A nanobody against a DUF2283 domain-containing protein

The target was a DUF2283 domain-containing protein from Leptospiraceae, or possibly one domain of it: MNQAEKFKKTLERYIDYRGIDIILHLKNGTVIELDKNRRLNGDIVIKNGKTGIVAEIEISEIQKAEFFAA

The starting binder was a nanobody (VHH) of 120 residues: QVQLQESGGGLVQAGGSLRLSCAASGSRHVFHRMGWYRQAPGKQRELVAAIYLFGETDYANSVKGRFTISRDNAANTVYLQMNSLKPEDTAVYYCNVELLVLSDENNQYWGQGTQVTVSS

Predicted starting complex, target first:
Amino acid sequence: MNQAEKFKKTLERYIDYRGIDIILHLKNGTVIELDKNRRLNGDIVIKNGKTGIVAEIEISEIQKAEFFAA
Amino acid sequence: QVQLQESGGGLVQAGGSLRLSCAASGSRHVFHRMGWYRQAPGKQRELVAAIYLFGETDYANSVKGRFTISRDNAANTVYLQMNSLKPEDTAVYYCNVELLVLSDENNQYWGQGTQVTVSS
Repeated sequence: MNQAEKFKKTLERYIDYRGIDIILHLKNGTVIELDKNRRLNGDIVIKNGKTGIVAEIEISEIQKAEFFAA
Repeated sequence: QVQLQESGGGLVQAGGSLRLSCAASGSRHVFHRMGWYRQAPGKQRELVAAIYLFGETDYANSVKGRFTISRDNAANTVYLQMNSLKPEDTAVYYCNVELLVLSDENNQYWGQGTQVTVSS
């Protein structure tokens, strides 16, 4: 299983859990903090804010993901 | 920097019991997998038991029915209850934890090891 498939499987498993915060480190150096207002739609991670979507991240853009107890 | 504090090893007669504990600290990461490996002199290190964040367990065939792994997620602590101990269980037991991190970096940490000796 390649790295992108492993990333997607792990995100699918954990992205909906409310007790976990996720920090995404993108290949371009951007750091995105995901609180509970997040979901995975196909290959896109969606970060929601108060007034709608604030970020859409392709799984292929992710260098590293860290999972923390909230 | 994950720090692991192991306890509970020692010397016991065959048929006896021991309970190993390993408390993890120094990281706020979710611990995906926690478990125990053992290594006897002249042998390769082998998995004894592992437990995942939501309770799924994995056991070596040689310990099934005798050993029970459990974890306390609030305390980041894993336990190994070892019953019906045999001389063949004599080994150094190592705590191992795996952080939930998606990367090509190392995300596993090892304890210092605790000796378990089972005498006839």

The site combined a helical face of the target (Phe7, Thr10, Arg13 and Tyr14), the loop residue Tyr17, and a strand surface formed by Ile20 and the stretch from Gln63 to Ala69. Nothing here rests on measurement, as all structures and binding effects were predicted. Nanobody residues are numbered sequentially along the chain.

In the starting complex, the binder's Arg28 and Val30, in CDR1, made backbone hydrogen bonds with the target's Ala69 and Phe67, while Leu100 and Leu102, in CDR3, did so with Phe67 and Ala65. The binder's His29 and His32 were hydrogen-bonded to Glu66 and Tyr14, respectively, and its Phe54, in CDR2, lay against Tyr14 and Tyr17. Each mutant was made from, and compared with, the best design so far, called the template.

1. R28Y/L100T yielded a binder predicted to grip the target less firmly than the template, here the starting design. The binder's Leu100 had covered the target's Tyr14 and Phe67, whereas the smaller, polar threonine only grazed Ala65 and Glu66. The backbone bonds from position 100 to Phe67 and from position 28 to Ala69 both disappeared. New CDR2 contacts with Arg13, Tyr14 and Tyr17 apparently did not compensate, and neither mutation was kept.

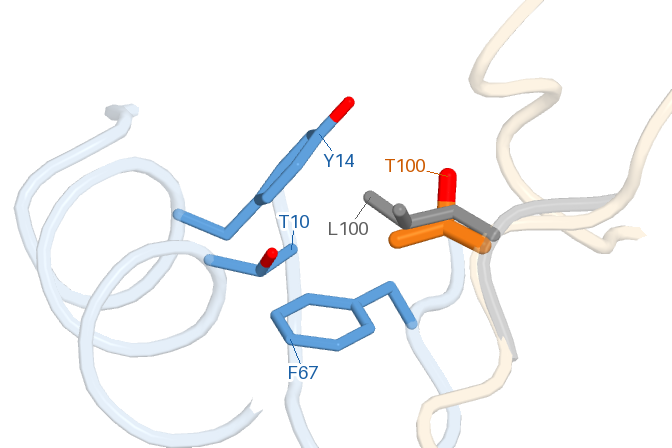
L100T near the target's Thr10, Tyr14 and Phe67, with the old side chain in gray, the new one in orange and target residues in blue. Dashes in these pictures mark polar contacts in a single prediction; only those that persist from model to model count as bonds in the text.

2. The predicted affinity conferred by L100I/V101E trailed that of the template. The binder's Val101 had rested on the target's Lys64 and Glu66, so a glutamate there could have met both attraction and repulsion. No reliable pose emerged, however, leaving the new contacts of both positions unknown. The template stayed unchanged.

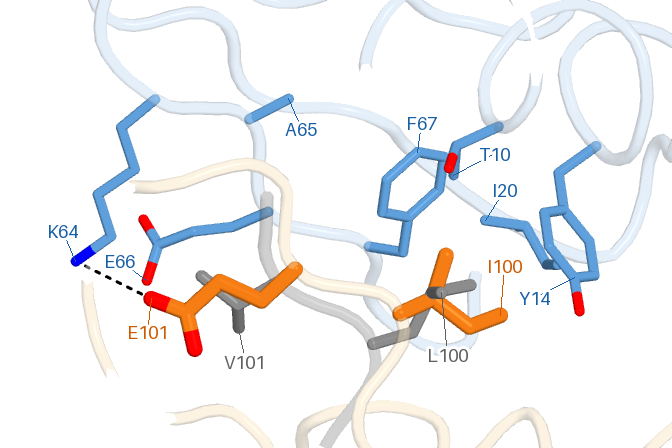
L100I/V101E with the target's Tyr14, Lys64, Glu66 and Phe67.

3. The H29R/L102I mutant was set against the template, and its predicted binding was inferior. Locally, both mutations looked reasonable. The binder's Arg29 turned a hydrogen bond with the target's Glu66 into a salt bridge, and Ile102 retained the leucine's contacts with Phe7, Thr10, Ala65 and Phe67. Elsewhere, though, Val30 and Leu100 lost their backbone bonds to Phe67, and His32 its bond to Tyr14. These losses may have outweighed the salt bridge, and the pair was discarded.

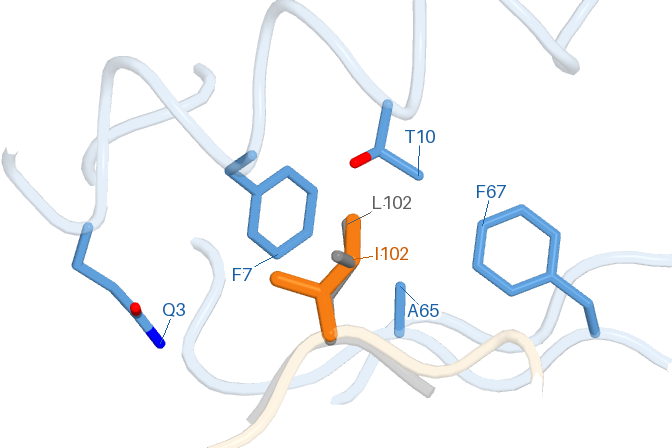
L102I beside the target's Phe7, Thr10, Ala65 and Phe67.

4. With S103G, the binder likely ranked above the template in predicted binding. Its Ser103, in CDR3, had leaned on the target's Lys64, while the glycine merely brushed Phe7, Gln63 and Lys64. Farther away, the binder's Glu56 gained a salt bridge with Arg13 and its Arg28 a further bond to the Ala69 backbone, although His29 no longer packed on Glu66. Glycine can adopt backbone angles that are costly for other residues, which may have let the loop settle more comfortably. This mutant became the template.

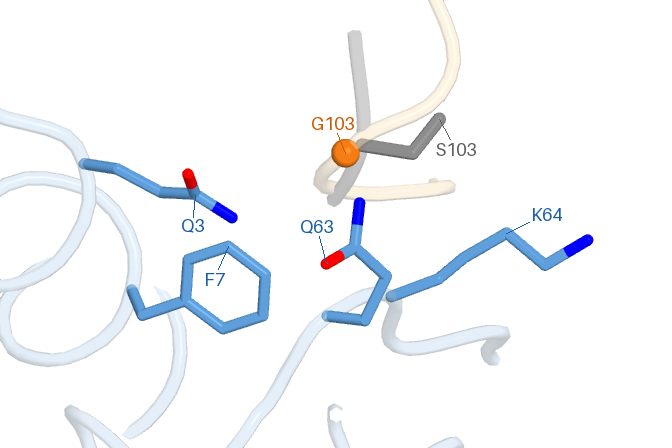
S103G near the target's Phe7, Gln63 and Lys64.

5. R28S/H32E produced a binder expected to hold the target more firmly than the template. Its Ser28 kept the backbone bond to the target's Ala69 but gave up the arginine's additional bond. Glu32, like the histidine before it, packed on Tyr14 and was hydrogen-bonded to it. A carboxylate is a strong acceptor for a tyrosine hydroxyl, which may have helped, but the contacts alone did not explain the gain or show which CDR1 mutation caused it. Both were carried forward.

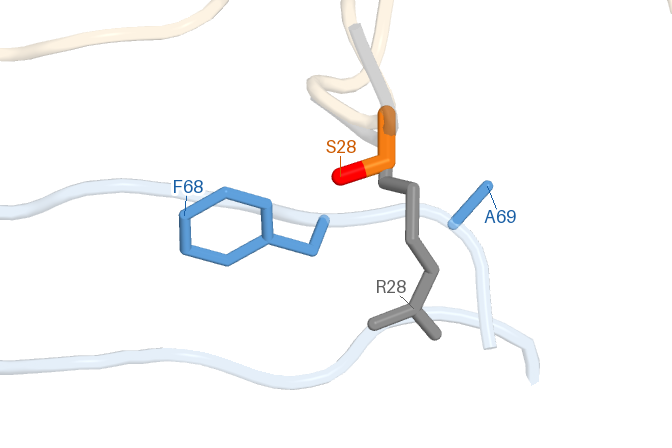
R28S alongside the target's Phe68 and Ala69.

6. The computed affinity of F54L/L100I fell far short of the template's. The binder's Leu54 preserved the phenylalanine's contacts with the target's Tyr14 and Tyr17 and also reached Arg13. Ile100 still lay on Tyr14 and Phe67, but its backbone bond to Phe67 was gone. That bond and the aromatic ring at position 54 were both plausible sources of the decline, and the template was retained.

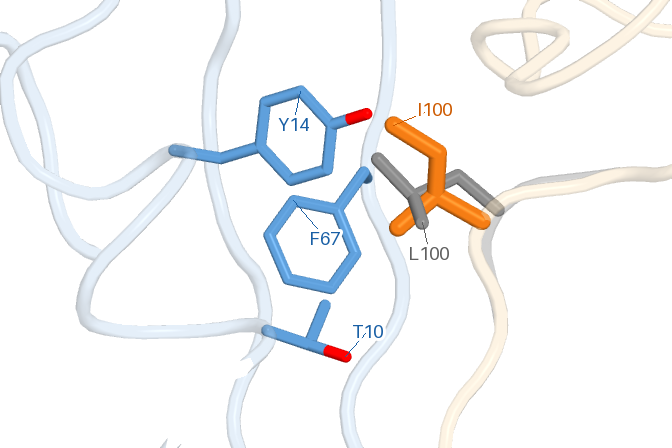
L100I against the target's Thr10, Tyr14 and Phe67.

7. When F54L/L100Y was compared with the template, its modelled binding was markedly inferior. The mutant could not be placed on the target with confidence. A rigid tyrosine may have been too large for the space the binder's Leu100 had filled against the target's Tyr14 and Phe67, although the loss of the Phe54 ring could also have contributed. Neither mutation was adopted.

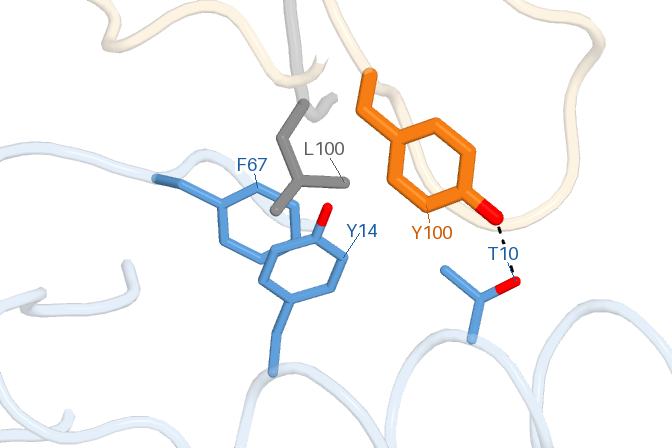
L100Y with the target's Thr10, Tyr14 and Phe67.

8. V101I/L102F likely placed the binder below the template in predicted affinity. Its Ile101 touched the target's Lys64 and Glu66 just as valine had. Leu102, however, had nestled among Lys6, Phe7, Thr10, Ala65 and Phe67, and the phenylalanine packed only on Phe7, while keeping the backbone bond to Ala65. The flat ring seemed to fit this recess between helix and strand poorly. The salt bridge to Lys64 also passed from the binder's Asp104 to its Glu105. The template stood.

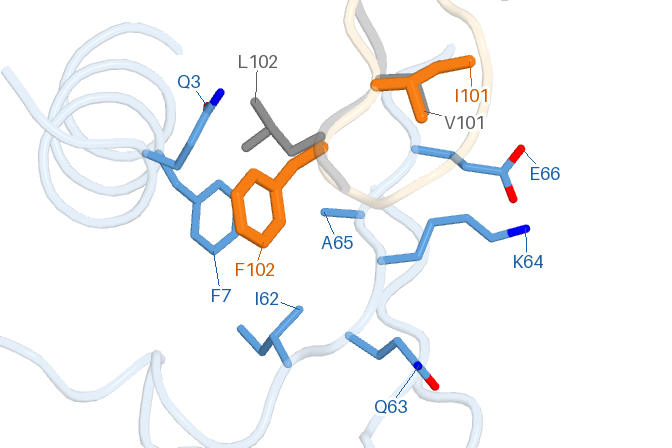
V101I/L102F near the target's Phe7, Lys64, Ala65 and Glu66.

9. L100I alone gave a binder predicted to grip the target far less firmly than the template, and it was not kept. The isoleucine still packed on the target's Tyr14 and Phe67, but the backbone bond to Phe67 was lost, as was the salt bridge from the binder's Asp104 to Lys64. Isoleucine matches leucine in size and hydrophobicity but branches at the beta carbon, next to the main chain. That shape probably kept the backbone from pairing closely with the target strand. This mutation by itself could have accounted for the large decline in mutant 6.

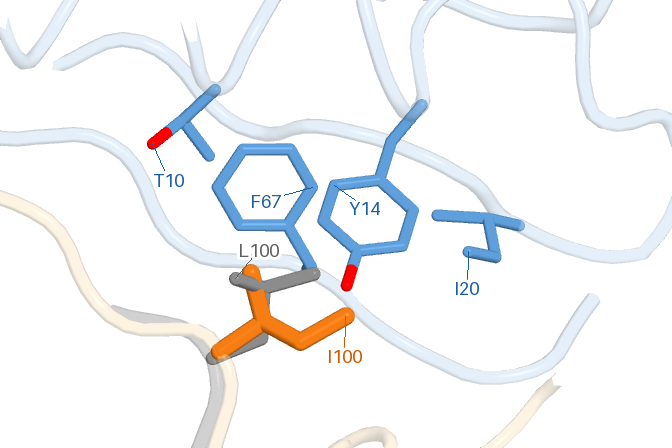
L100I among the target's Thr10, Tyr14, Ile20 and Phe67.

10. The affinity predicted for L100M/L102G lay far below that of the template. No dependable pose was obtained. Glycine removed the binder side chain that had reached the target's Phe7, Thr10 and Phe67, and methionine put a more flexible chain where Leu100 had met Tyr14. Altering both leucines probably left CDR3 with too little well-fitted hydrophobic surface, and both mutations were dropped.

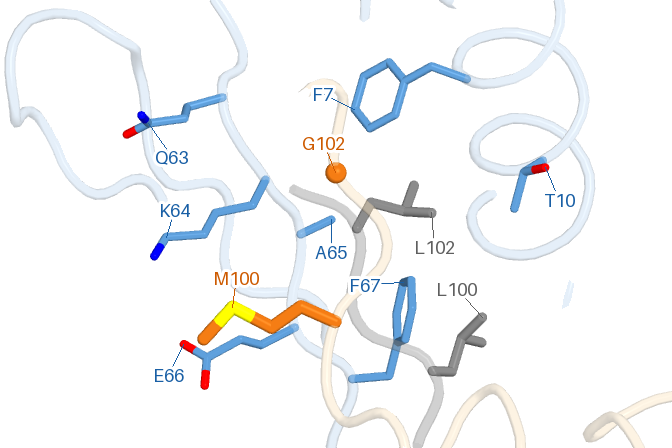
L100M/L102G with the target's Phe7, Thr10, Ala65 and Phe67.

11. The S28F/L102Y mutant was weighed against the template, and its computed binding was greatly inferior. The binder's Phe28 kept the backbone bond to the target's Ala69 and added no packing. Tyr102 held its backbone bond to Ala65 and still touched Phe7, but exchanged Lys6, Thr10, Ala65 and Phe67 for Gln3 and Lys64 as packing partners. The Asp104 salt bridge to Lys64 was also lost. As in mutant 8, an aromatic ring appeared unable to sit where the leucine had, and the template remained.

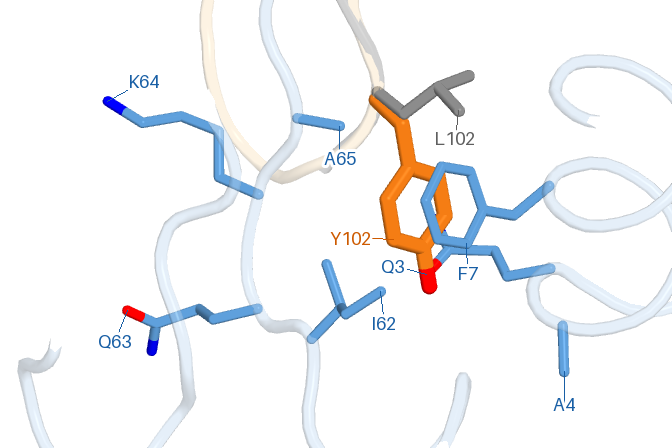
L102Y near the target's Gln3, Phe7, Lys64 and Ala65.

12. With E32D/L100I, the binder was expected to rank far below the template in affinity. Its Asp32 kept the hydrogen bond to the target's Tyr14 but, being shorter than glutamate, no longer packed on it. Ile100 again lacked the backbone bond to Phe67, and Asp104 again lost Lys64. Since L100I had caused a large predicted loss unaided, little could be concluded about the aspartate. Neither was carried forward.

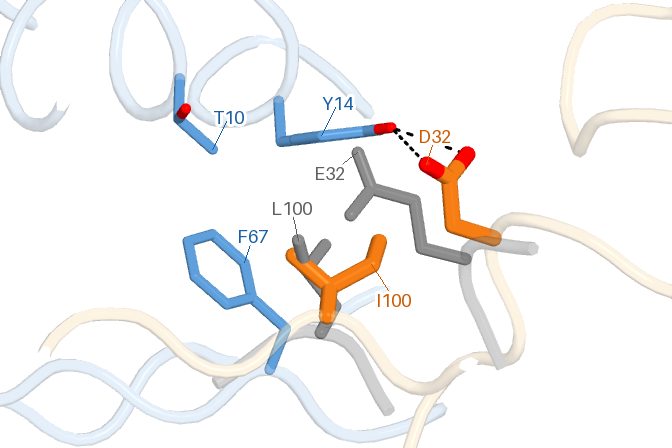
E32D/L100I with the target's Thr10, Tyr14 and Phe67.

13. F54W/V101I yielded a binder predicted to grip the target more firmly than the template. Its Trp54 lay against the target's Arg13, in place of the phenylalanine's contacts with Tyr14 and Tyr17, and Ile101 packed on Lys64 but no longer on Glu66. An indole ring stacks well against arginine, and isoleucine offers extra nonpolar surface to the aliphatic stem of lysine. Either might explain the gain, as neither was tested alone. This mutant became the new template.

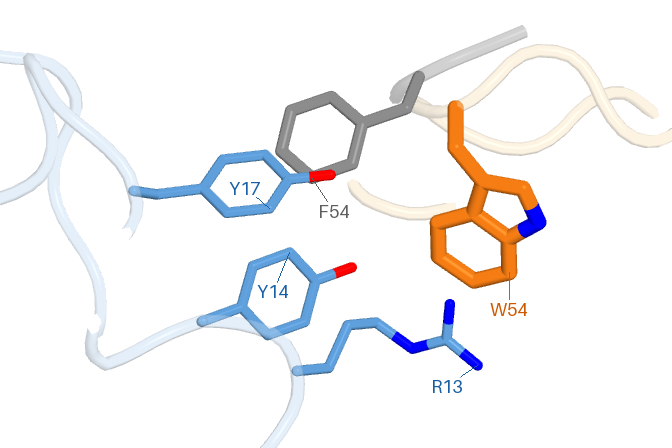
F54W beside the target's Arg13, Tyr14 and Tyr17.

14. The modelled affinity conferred by E32H/G103S trailed the template's by a wide margin. Both mutations restored starting residues. The binder's His32 now scarcely reached the target's Tyr14, losing the glutamate's hydrogen bond and packing. Ser103 returned to Lys64, and Glu105 gained a salt bridge with that lysine. The result agreed with the gains in mutants 4 and 5, without apportioning the loss, and Glu32 and Gly103 stayed.

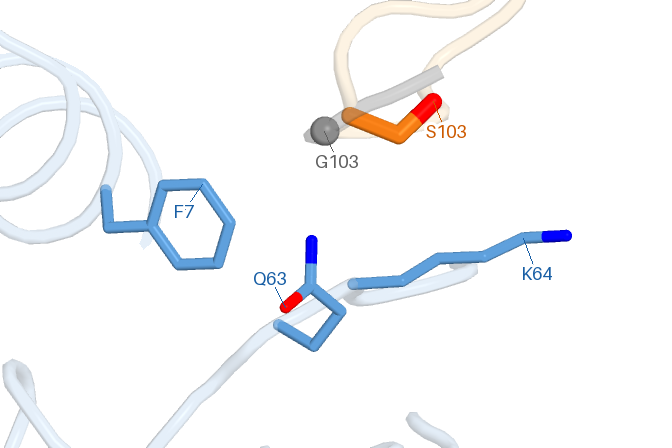
G103S near the target's Phe7, Gln63 and Lys64.

15. Set against the template, L100E showed inferior predicted binding. The binder's Glu100 preserved the backbone bond to the target's Phe67, packed on Thr10, Tyr14 and Phe67, and formed a hydrogen bond with Tyr14. Meanwhile Glu32 lost its hold on Tyr14 and Val30 lost Ile20, although Trp54 gained Tyr17. The new carboxylate seemed to have displaced Glu32 as the tyrosine's partner, probably at the added cost of partly burying a charge. Leu100 was retained.

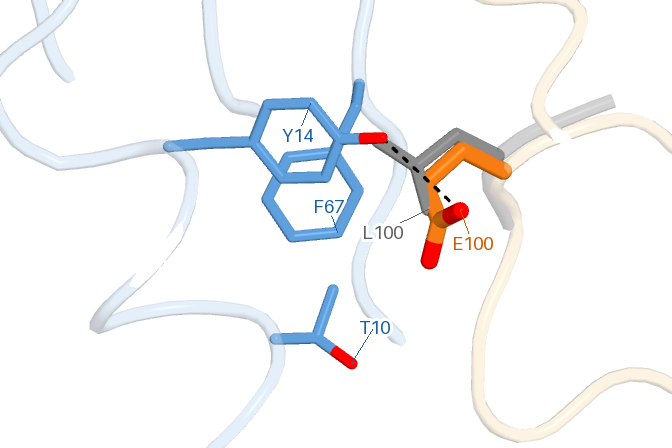
L100E against the target's Thr10, Tyr14 and Phe67.

16. With D104N, the binder likely ranked alongside the template in predicted affinity. In this template the binder's Asp104 made only glancing contact with the target's Lys64, and the asparagine did likewise with Gln3. The neighboring Glu105 picked up packing and a salt bridge with Lys64, which may have offset the removed charge. Position 104 appeared peripheral, and the template was left as it was.

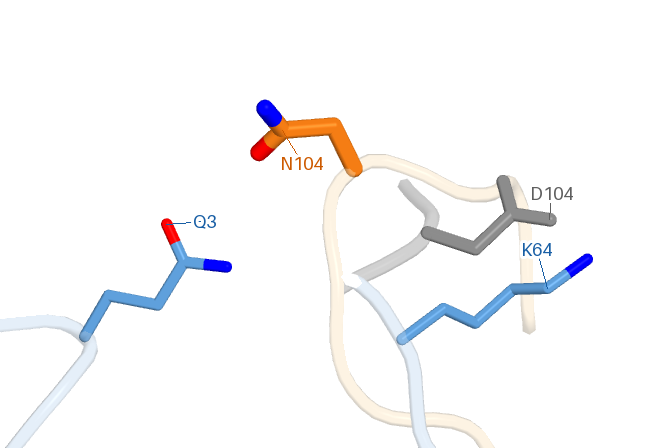
D104N near the target's Gln3 and Lys64.

17. H29M/L100V gave a binder expected to hold the target much less firmly than the template, and no trustworthy pose was found. Methionine could not be expected to reproduce the hydrogen bond from the binder's His29 to the target's Glu66. Valine was shorter than Leu100 and beta-branched, like the threonine and isoleucine tried earlier. Either mutation could have unsettled the pairing with the target strand, and both were set aside.

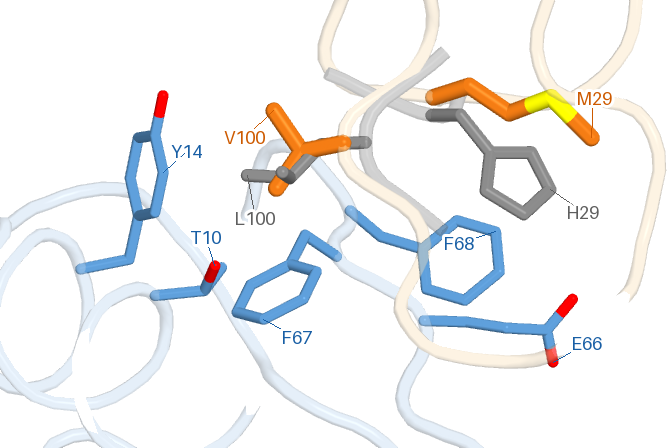
H29M/L100V with the target's Tyr14, Glu66, Phe67 and Phe68.

18. The predicted affinity of L102F/G103A was far lower than that of the template. The binder's Phe102 kept its backbone bond to the target's Ala65 and packed on Lys6, Phe7 and Thr10 in the helix, but no longer on Ala65 and Phe67 in the strand. Ala103 and Glu105 engaged Lys64, while Ile101 lost it. A poorly seated ring, a stiffer loop, or both may have been responsible. The template was unchanged.

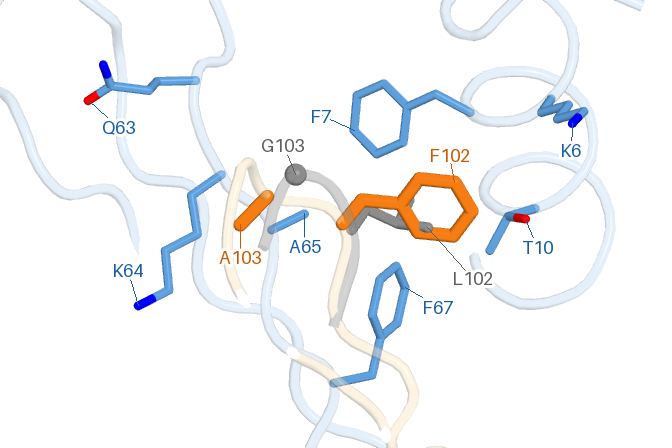
L102F/G103A among the target's Lys6, Phe7, Thr10, Lys64, Ala65 and Phe67.

The best design overall was mutant 13, which carried R28S/H32E/F54W/V101I/S103G. It had a confidently modelled interface and was predicted to bind far better than the starting nanobody.

Its sequence was: QVQLQESGGGLVQAGGSLRLSCAASGSSHVFERMGWYRQAPGKQRELVAAIYLWGETDYANSVKGRFTISRDNAANTVYLQMNSLKPEDTAVYYCNVELLILGDENNQYWGQGTQVTVSS

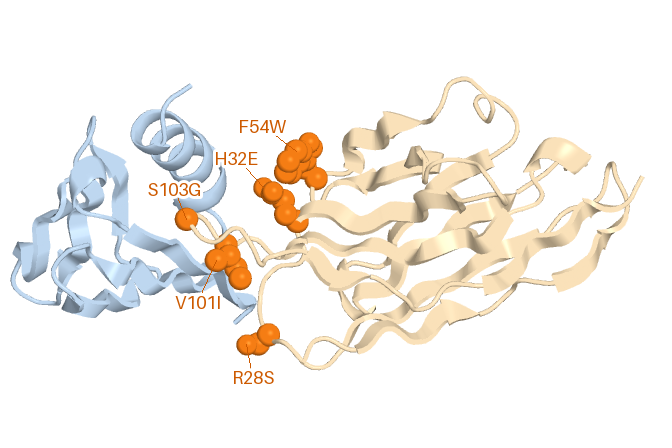
The whole final complex, with the target in pale blue, the binder in pale orange and the side chains that differ from the start as orange spheres.

The predictions favored a binder that paired its backbone with the target strand, through positions 28, 30, 100 and 102 to the target's Ala69, Phe67 and Ala65. Leucine was preferred at 100, against Tyr14 and Phe67, and at 102, between Phe7, Thr10, Ala65 and Phe67. The binder's Val30, never varied, covered Ile20, Phe67 and Phe68, and its His29 supplied a hydrogen bond to Glu66. Glycine was favored at 103. Serine at 28 with glutamate at 32, the latter bonded to Tyr14, was favored as a pair, as was tryptophan at 54, on Arg13, with isoleucine at 101, on Lys64.

The predictions argued against beta-branched or charged residues at position 100, and no mutant that replaced either leucine matched its template. Aromatic rings at 102 consistently lost packing with the target strand. Added salt bridges to Lys64 or Glu66 did not rescue mutants whose other contacts had slipped, so the modelled interface seemed to depend more on side-chain shape and intact backbone pairing than on extra charge.